# Fitting an antibody to an LprI-like protein

A tryptophan, with its broad aromatic side chain, sits on one helix of the target, a lysozyme inhibitor LprI-like N-terminal domain-containing protein from Sphingomonas.

Target sequence: MLMAALAAATPTTRPSPTPGPQTQRALAEYKVADTAMVSQWRITNAFMKGKDAQDHRRSHFAFADALLTSQRAWIAYRDAACRVEGGVHAGDVRQALIVAQCKTALTNARRLQLKGLMASE

Starting antibody Fv: VH: EVQLVQSGAEVKKPGSSVKVSCKASGGIFSNLAISWVRQAPGQGLEWMGGIDWVLDAINYAQKFQGRVTITADESTSTAYMELSSLRSEDTAVYYCARELLLFYDDEPSWGQGTLVTVSS VL: NFMLTQPHSVSESPGKTVTISCTRSSGSIFSSFVYWYQQRPGSAPTTVIYRNSPRPSGVPDRFSGSIDSSSNSASLTISGLKTEDEADYYCQSSDRIKPLLVFGGGTKLTVL

Computed backbone of the complex, before any changes:
């Protein structure tokens, strides 16, 4: 009986209610930040492909490949880091808000990093 | 909401190739990742590979490396999957599915499926 | 590479609750997101849970998803079972750095 009760006693989180107005705004802000970062990514990626095409050194460096690897790692970092911040508020209605705000901050910072890669001389 | 519409059913002979299309509609988008998934009769879902339009990157499942080619045409919002050297065990329904790696709240979606029958 | 293991079948009565497990063979279940798909006979799959717990529009709130680091597993819970819930259910996860997608073997849910 105790083992059956323990096996049955792991309820999932309650189904999410409709996000409140503050959370909806934070999700919209994240979408804006992500759109802006994606726009910068496309520009920076094209720039790095251009660097590969112009790189005639004996030892080739795959700029676009390195950039792609960095972006994939950054996406994984963003999600993991914001999961930690949201986890502090697990079971709280503010969890989704905190996650969205975290992702927005990291995404805006990444956009600036991507832009900066084009300015080096 | 993004909708995925696939090309029609095909009947192919062993040794030939098939190219299935997947057109995305319902707006303009630049952050689309398309996966190709197949399902043989009575079997489960099997991932074949995918393309990420944002990252300009393509990945293939090991099992299909060398036989599958995934491409996209951004001007028509269409992804393609071509499977070569067809065998009878390639008879399956082939699905495209949207995987959204960059947006937290975007919903995934599936195409309607394309039956490919390989018989002599 | 990793595998996702699901029970082959589960059954339960209308109005009751069922939980379908999805256990990851290597690497942490927490290292990436888990998706859940419903497939009725003769139809394309549809998504019922994405990124561990959110539901797409139109999916009833009686569908819920969770992950558990200690058992290295994800779970789909369906409460208030309806006959229309009878379908095959697949979990899916990936490696976030190299996007190689893995599906579970599928679970046939029978609502008796």
């Amino acid at each position: 009986m105790l083992m059956a009760a323990l096996a049955a006693a792991t309820p999932t989180t309650r189904p999410s209610p409709t996000p409140g107005p503050q959370t909806q705004r934070a999700l919209a802000e994240y979408k804006v930040a992500d759109t802006a970062m994606v726009s910068q990514w496309r520009i920076t990626n094209a720039f790095m492909k251009g660097k590969d095409a112009q790189d005639h050194r004996r030892s080739h460096f795959a700029f676009a490949d390195a950039l792609l690897t960095s972006q994939r790692a950054w996406i994984a970092y963003r999600d993991a880091a914001c999961r930690v911040e949201g986890g502090v508020h697990a079971g709280d209605v503010r969890q989704a808000l905190i996650v969205a705000q975290c992702k927005t901050a990291l995404t805006n910072a990444r956009r600036l990093q991507l832009k900066g890669l084009m300015a080096s001389e | 909401e993004v909708q995925l519409v696939q090309s029609g059913a095909e009947v192919k002979k062993p040794g030939s190739s098939v190219k299935v299309s997947c057109k995305a509609s319902g707006g303009i988008f630049s952050n689309l990742a398309i996966s190709w998934v197949r399902q043989a009769p009575g079997q489960g879902l099997e991932w074949m590979g995918g393309i990420d339009w944002v990252l300009d990157a393509i990945n293939y499942a090991q099992k299909f490396q060398g036989r599958v080619t995934i491409t996209a045409d951004e001007s028509t919002s269409t992804a393609y999957m071509e499977l070569s050297s067809l065998r009878s065990e390639d008879t399956a329904v082939y699905y495209c599915a949207r995987e959204l790696l960059l947006f937290y709240d975007d919903e995934p979606s599936w195409g309607q499926g394309t039956l490919v029958t390989v018989s002599s | 590479n990793f595998m996702l293991t699901q029970p082959h079948s589960v059954s339960e009565s209308p109005g009751k609750t069922v939980t379908i497990s999805c256990t990851r063979s290597s690497g942490s279940i927490f290292s990436s997101f888990v998706y859940w798909y419903q497939q009725r006979p003769g139809s394309a799959p549809t998504t019922v849970i994405y990124r561990n717990s959110p539901r797409p529009s139109g999916v009833p709130d009686r569908f819920s998803g969770s992950i558990d680091s200690s058992s290295n597993s994800a779970s789909l819970t369906i409460s208030g079972l309806k006959t229309e819930d009878e379908a095959d259910y697949y979990c899916q996860s990936s490696d976030r750095i190299k996007p190689l997608l893995v599906f579970g073997g599928g679970t046939k849910l029978t609502v008796l």

HC and LC mark the antibody's heavy and light chains, each numbered sequentially. All structures and binding outcomes here are computed predictions, not measurements. Each design mutates the incumbent, the best design so far.

## 1. LC I97D

The starting antibody has no reliable pose, so its contacts are unknown. What does LC I97D, an acid in CDR-L3, do?

It is predicted to impair binding, and the start remains the incumbent. The pose is still uncertain, so no contact explains the result.

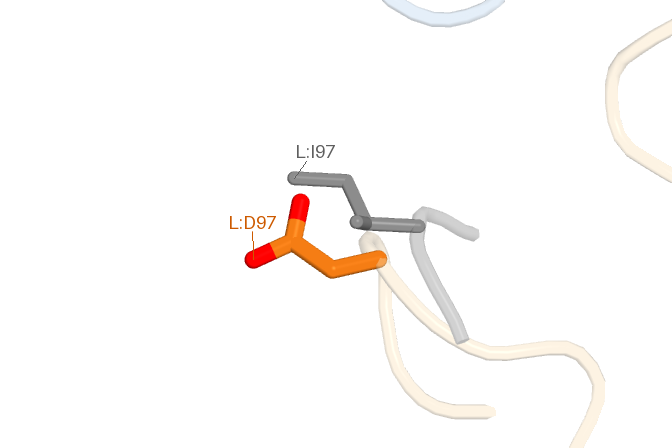
LC I97D, with the old binder overlaid on the new pose, the old side chain gray and the new orange; target residues, blue elsewhere, are too distant to draw. Each close-up shows one of several predicted models, with close polar atoms joined by dashes; the text follows the consensus of the predictions, so the two can differ.

## 2. HC L101E/D106Y and LC S31Y

With contacts still unknown, how does HC L101E/D106Y in CDR-H3 fare alongside LC S31Y in CDR-L1?

This design ranks lower and is dropped. Moving an acid and adding tyrosines yields no dependable pose to interpret.

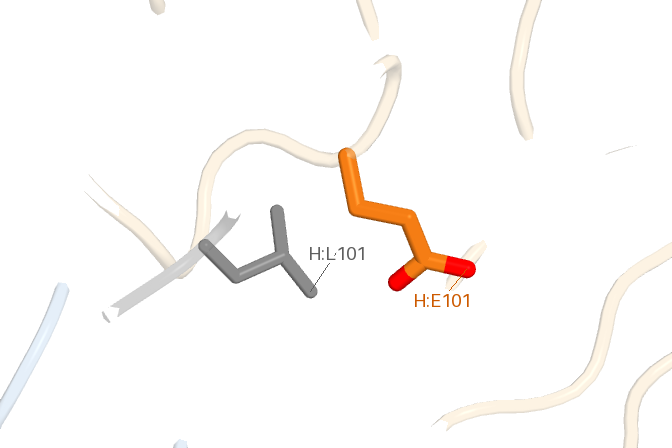
HC L101E, with the old binder overlaid on the new pose and no target residue in range.

## 3. HC L55M and LC R96Y

HC L55M makes a CDR-H2 side chain more flexible, and LC R96Y removes a CDR-L3 charge. Neither old residue has assignable contacts. What follows?

The pair scores above the start and becomes the incumbent. A credible pose appears: HC M55 nestles against target W41, L68, Q71, R72 and I75, while LC Y96 rests on target A76 and hydrogen-bonds to target D79. Either the nonpolar packing or the hydrogen bond could help, and their effects cannot be separated.

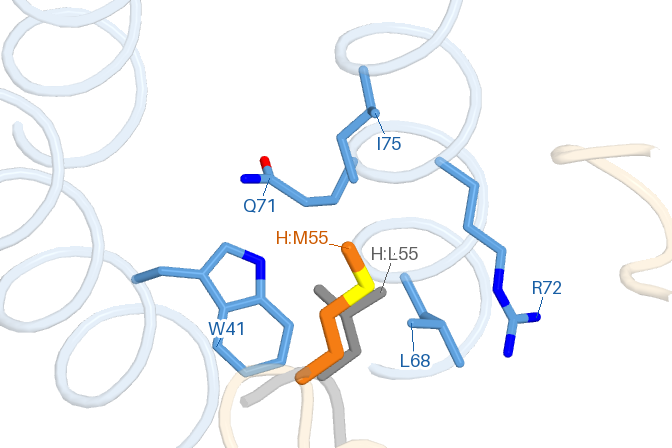
HC L55M with target W41, L68, Q71, R72 and I75.

## 4. HC N31Y and LC R51D/Y96F

HC N31 in CDR-H1 grazes target V38. LC R51 in CDR-L2 forms a salt bridge with target D79, near the target's positive R78 and K103, and LC Y96 contacts target A76 and D79. What comes of HC N31Y with LC R51D/Y96F?

The design ranks far lower and is discarded. Its pose becomes unreliable, plausibly because target D79 loses both polar partners and faces an acid, though the added tyrosine may also contribute.

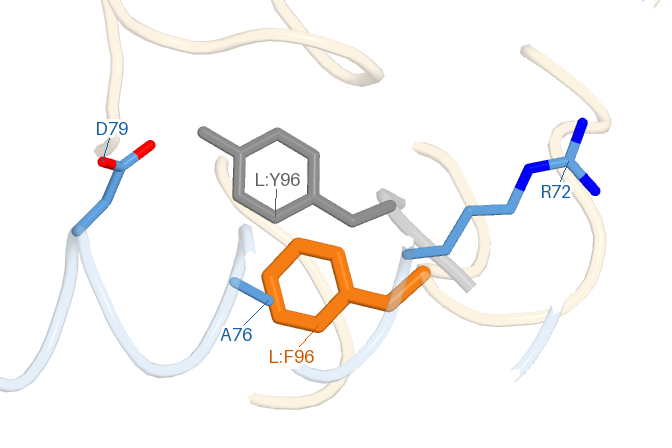
LC Y96F with target R72, A76 and D79.

## 5. LC F30D/N52D/S57H

LC F30 in CDR-L1 lies against target R83 and makes a backbone hydrogen bond to it. In CDR-L2, LC N52 brushes that arginine and LC S57 has no consistent contact. How does LC F30D/N52D/S57H compare?

It is a far poorer predicted binder, so the incumbent stays. No trustworthy pose remains. Acids near an arginine look attractive, but may not compensate for losing the ring.

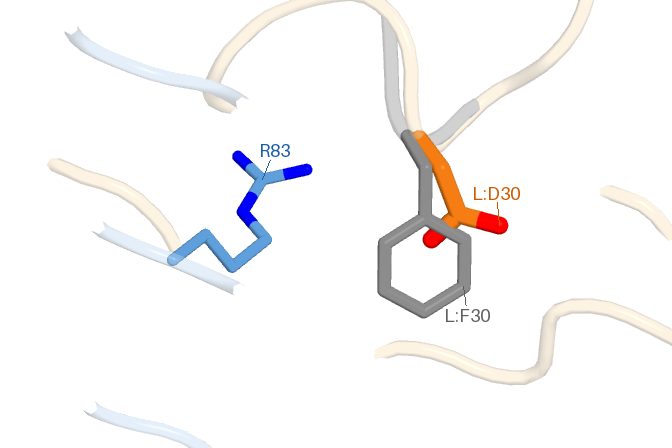
LC F30D, overlaid on the earlier pose, with target R83.

## 6. HC W53L

HC W53 in CDR-H2 only skims target R42. What happens when HC W53L shrinks it?

This mutation is predicted to improve binding greatly and is kept. The pose shifts, HC L53 makes a backbone hydrogen bond to target R42, and HC N31 hydrogen-bonds to the same arginine. LC Y96 also gains packing against target I75. The bulky tryptophan probably obstructs this closer fit.

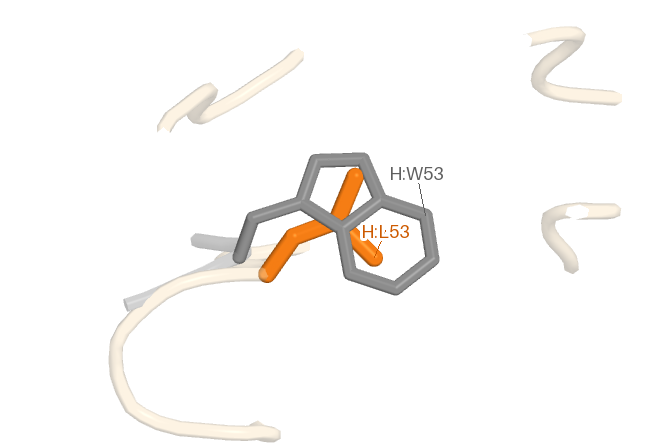
HC W53L, with no target residue near enough to draw.

## 7. HC M55L/L102G and LC F30Y

HC M55 sits against target W41, L68 and Q71, HC L102 in CDR-H3 grazes target D79, and LC F30 holds target R83. Where does HC M55L/L102G with LC F30Y rank?

It ranks higher, and all three mutations carry forward. The pose shifts, yet each new residue keeps its predecessor's contacts, so these neither explain the gain nor single out a mutation.

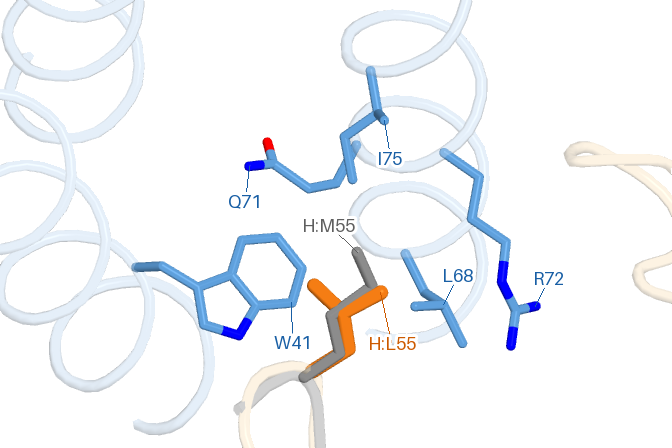
HC M55L with target W41, L68, Q71, R72 and I75.

## 8. HC G102Y

HC G102 makes only glancing contact with target D79. What is the effect of adding a ring through HC G102Y?

The design scores far below the incumbent and is dropped. The tyrosine still scarcely reaches target D79, and HC L53 loses its backbone hydrogen bond to target R42. Glycine's small size or backbone freedom may help the neighboring loops settle.

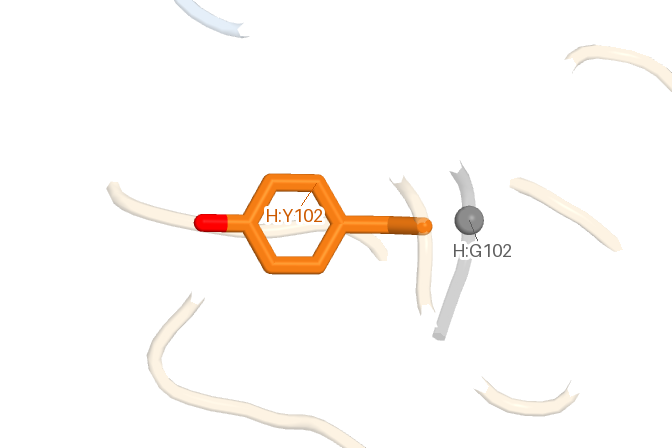
HC G102Y, with no target residue in drawing range.

## 9. LC Y96R

LC Y96 rests on target I75 and A76 and hydrogen-bonds to target D79. What does restoring arginine with LC Y96R do?

The result is a better predicted binder and the new incumbent. LC R96 stays against target A76 and forms a salt bridge with target D79. That charge pair apparently outweighs losing both the contact with target I75 and a backbone hydrogen bond between HC F103 and target R78. Design 3's gain may therefore owe more to its methionine, or the preference here may depend on the pose.

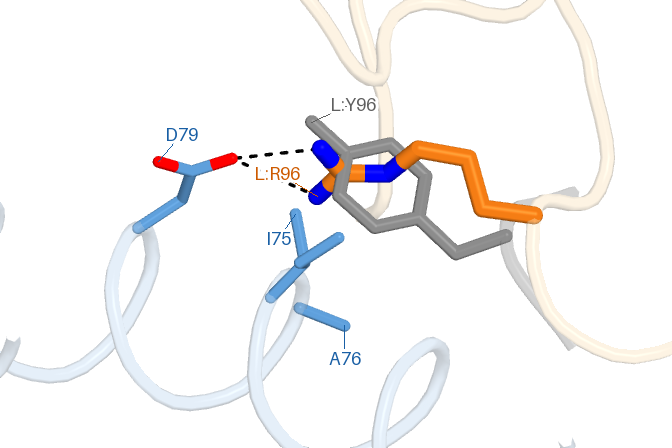
LC Y96R with target I75, A76 and D79.

## 10. HC F103L and LC Y30E/R96D

HC F103 in CDR-H3 covers target R72 and I75, LC Y30 leans on target R83, and LC R96 engages target A76 and D79. How does HC F103L with LC Y30E/R96D fare?

It ranks far lower, leaving the incumbent in place. The antibody can no longer be placed reliably. Repulsion from target D79 and the loss of both rings are plausible causes, none tested alone.

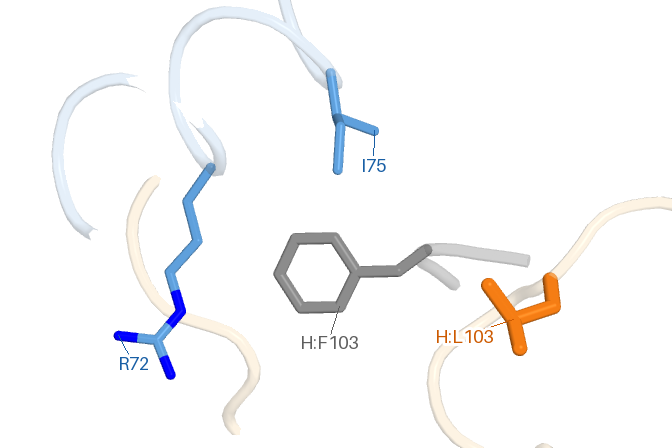
HC F103L, overlaid on the earlier pose, with target R72 and I75.

## 11. HC V54L and LC Y30G/I97P

HC V54 in CDR-H2 meets target V38 and makes a backbone hydrogen bond to target W41. LC Y30 and I97 lie against target R83 and A73, respectively. What follows from HC V54L with LC Y30G/I97P?

The combination is predicted to impair binding severely and is discarded. In a shifted pose, HC L54 keeps target V38 but lacks the hydrogen bond, LC G30 has no lasting contact, and LC P97 meets target R72 instead. Losses on both chains may add up.

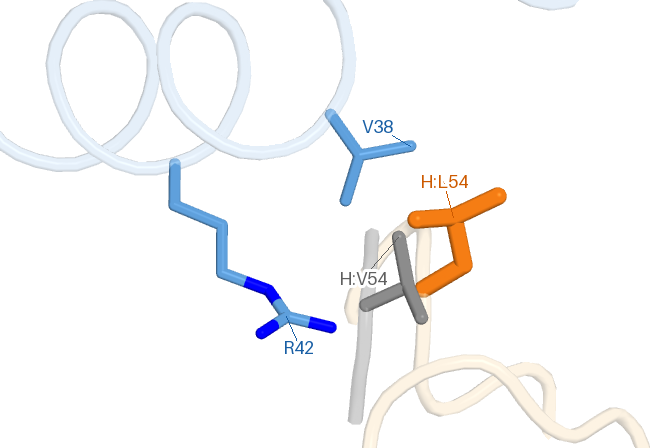
HC V54L with target V38 and R42.

## 12. HC L55F and LC R96I

HC L55 fits against target W41, L68 and Q71, while LC R96 touches target A76 and pairs with target D79. How does HC L55F with LC R96I compare?

It scores below the incumbent, which stays. HC F55 additionally reaches target I75 and LC I97 gains target R72, but HC A57 leaves target L68. LC I96 retains target A76 without the salt bridge. The extra packing seemingly cannot repay these losses.

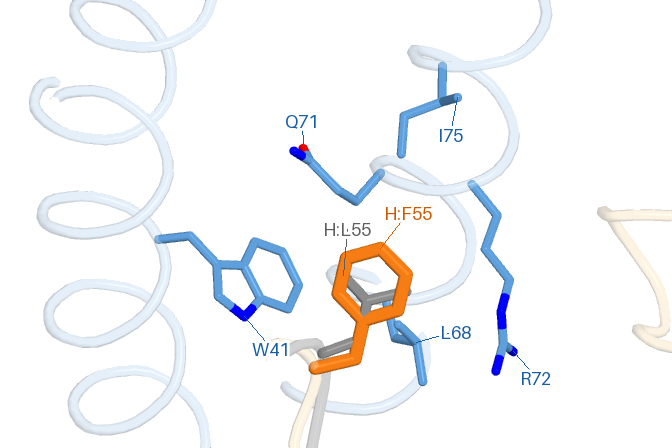
HC L55F with target W41, L68, Q71, R72 and I75.

## 13. HC D105K

HC D105 in CDR-H3 lightly brushes target Y30 and K103. What does reversing its charge with HC D105K do?

It makes a far poorer predicted binder and is not kept. The pose shifts: HC K105 grazes target L27, LC I97 gains target R72, and LC R51 is no longer near target R78. Repulsion from target K103 could explain why so light a contact matters.

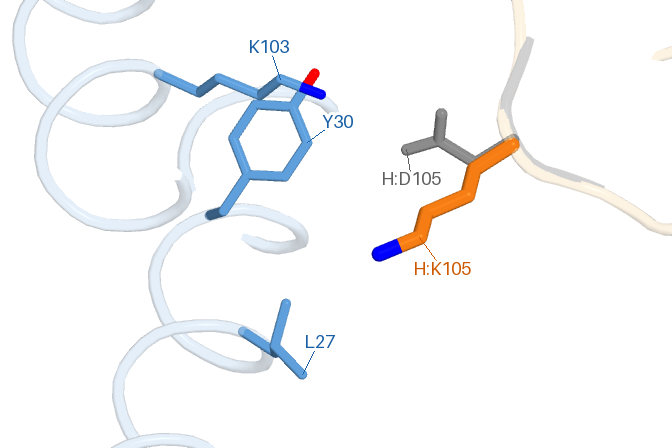
HC D105K with target L27, Y30 and K103.

## 14. LC Y30G/F33Y

In CDR-L1, LC Y30 lies against target R83 and LC F33 against target D79. Where does LC Y30G/F33Y land?

It ranks lower, and the incumbent stands. LC Y33 keeps target D79 and LC I97 gains target R72, but LC G30 hardly reaches target R83. Losing that ring is the likelier cause, although the mutations are not separated.

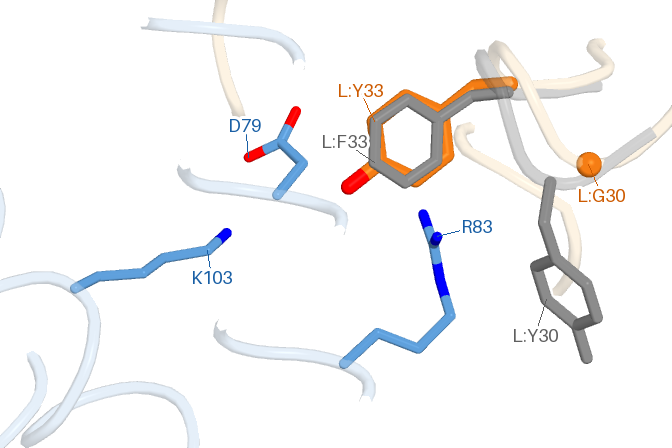
LC Y30G/F33Y with target D79, R83 and K103.

## What this target wants

Design 9 is the best overall, ranking far higher than the start, with a confidently predicted interface. After the reversions, it differs from the start only by HC W53L/L102G and LC F30Y.

Its sequence: VH: EVQLVQSGAEVKKPGSSVKVSCKASGGIFSNLAISWVRQAPGQGLEWMGGIDLVLDAINYAQKFQGRVTITADESTSTAYMELSSLRSEDTAVYYCARELLGFYDDEPSWGQGTLVTVSS VL: NFMLTQPHSVSESPGKTVTISCTRSSGSIYSSFVYWYQQRPGSAPTTVIYRNSPRPSGVPDRFSGSIDSSSNSASLTISGLKTEDEADYYCQSSDRIKPLLVFGGGTKLTVL

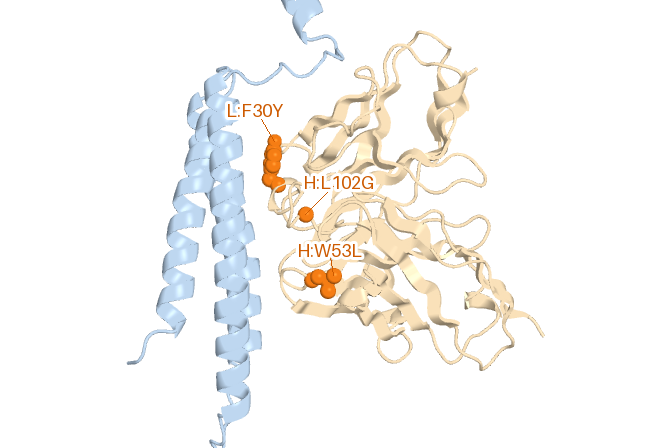
The final complex, with the target pale blue, the binder pale orange and side chains that differ from the start as orange spheres.

The predictions favor a modestly sized, largely nonpolar CDR-H2 against the target's helices. HC V54, L55 and A57 cover target V38, W41, L68 and Q71. Leucine suits HC 53 better than tryptophan, joining HC S30 and N31 in hydrogen bonding to target R42. Nearby, HC D56 pairs with target K49 and HC N59 hydrogen-bonds to target R72.

The favored interface also places rings at HC 103 against target R72 and I75, at LC 30 against target R83, and at LC 33 against target D79. Arginine at LC 96 supplies a salt bridge to that aspartate, while nonpolar LC I97 and P99 rest on target A73 and R72.

Single mutations argue against tryptophan at HC 53, tyrosine in place of HC G102, and lysine in place of HC D105. Less certainly, because the evidence comes from combinations, the predictions disfavor acids facing target D79 and removing the ring at LC 30.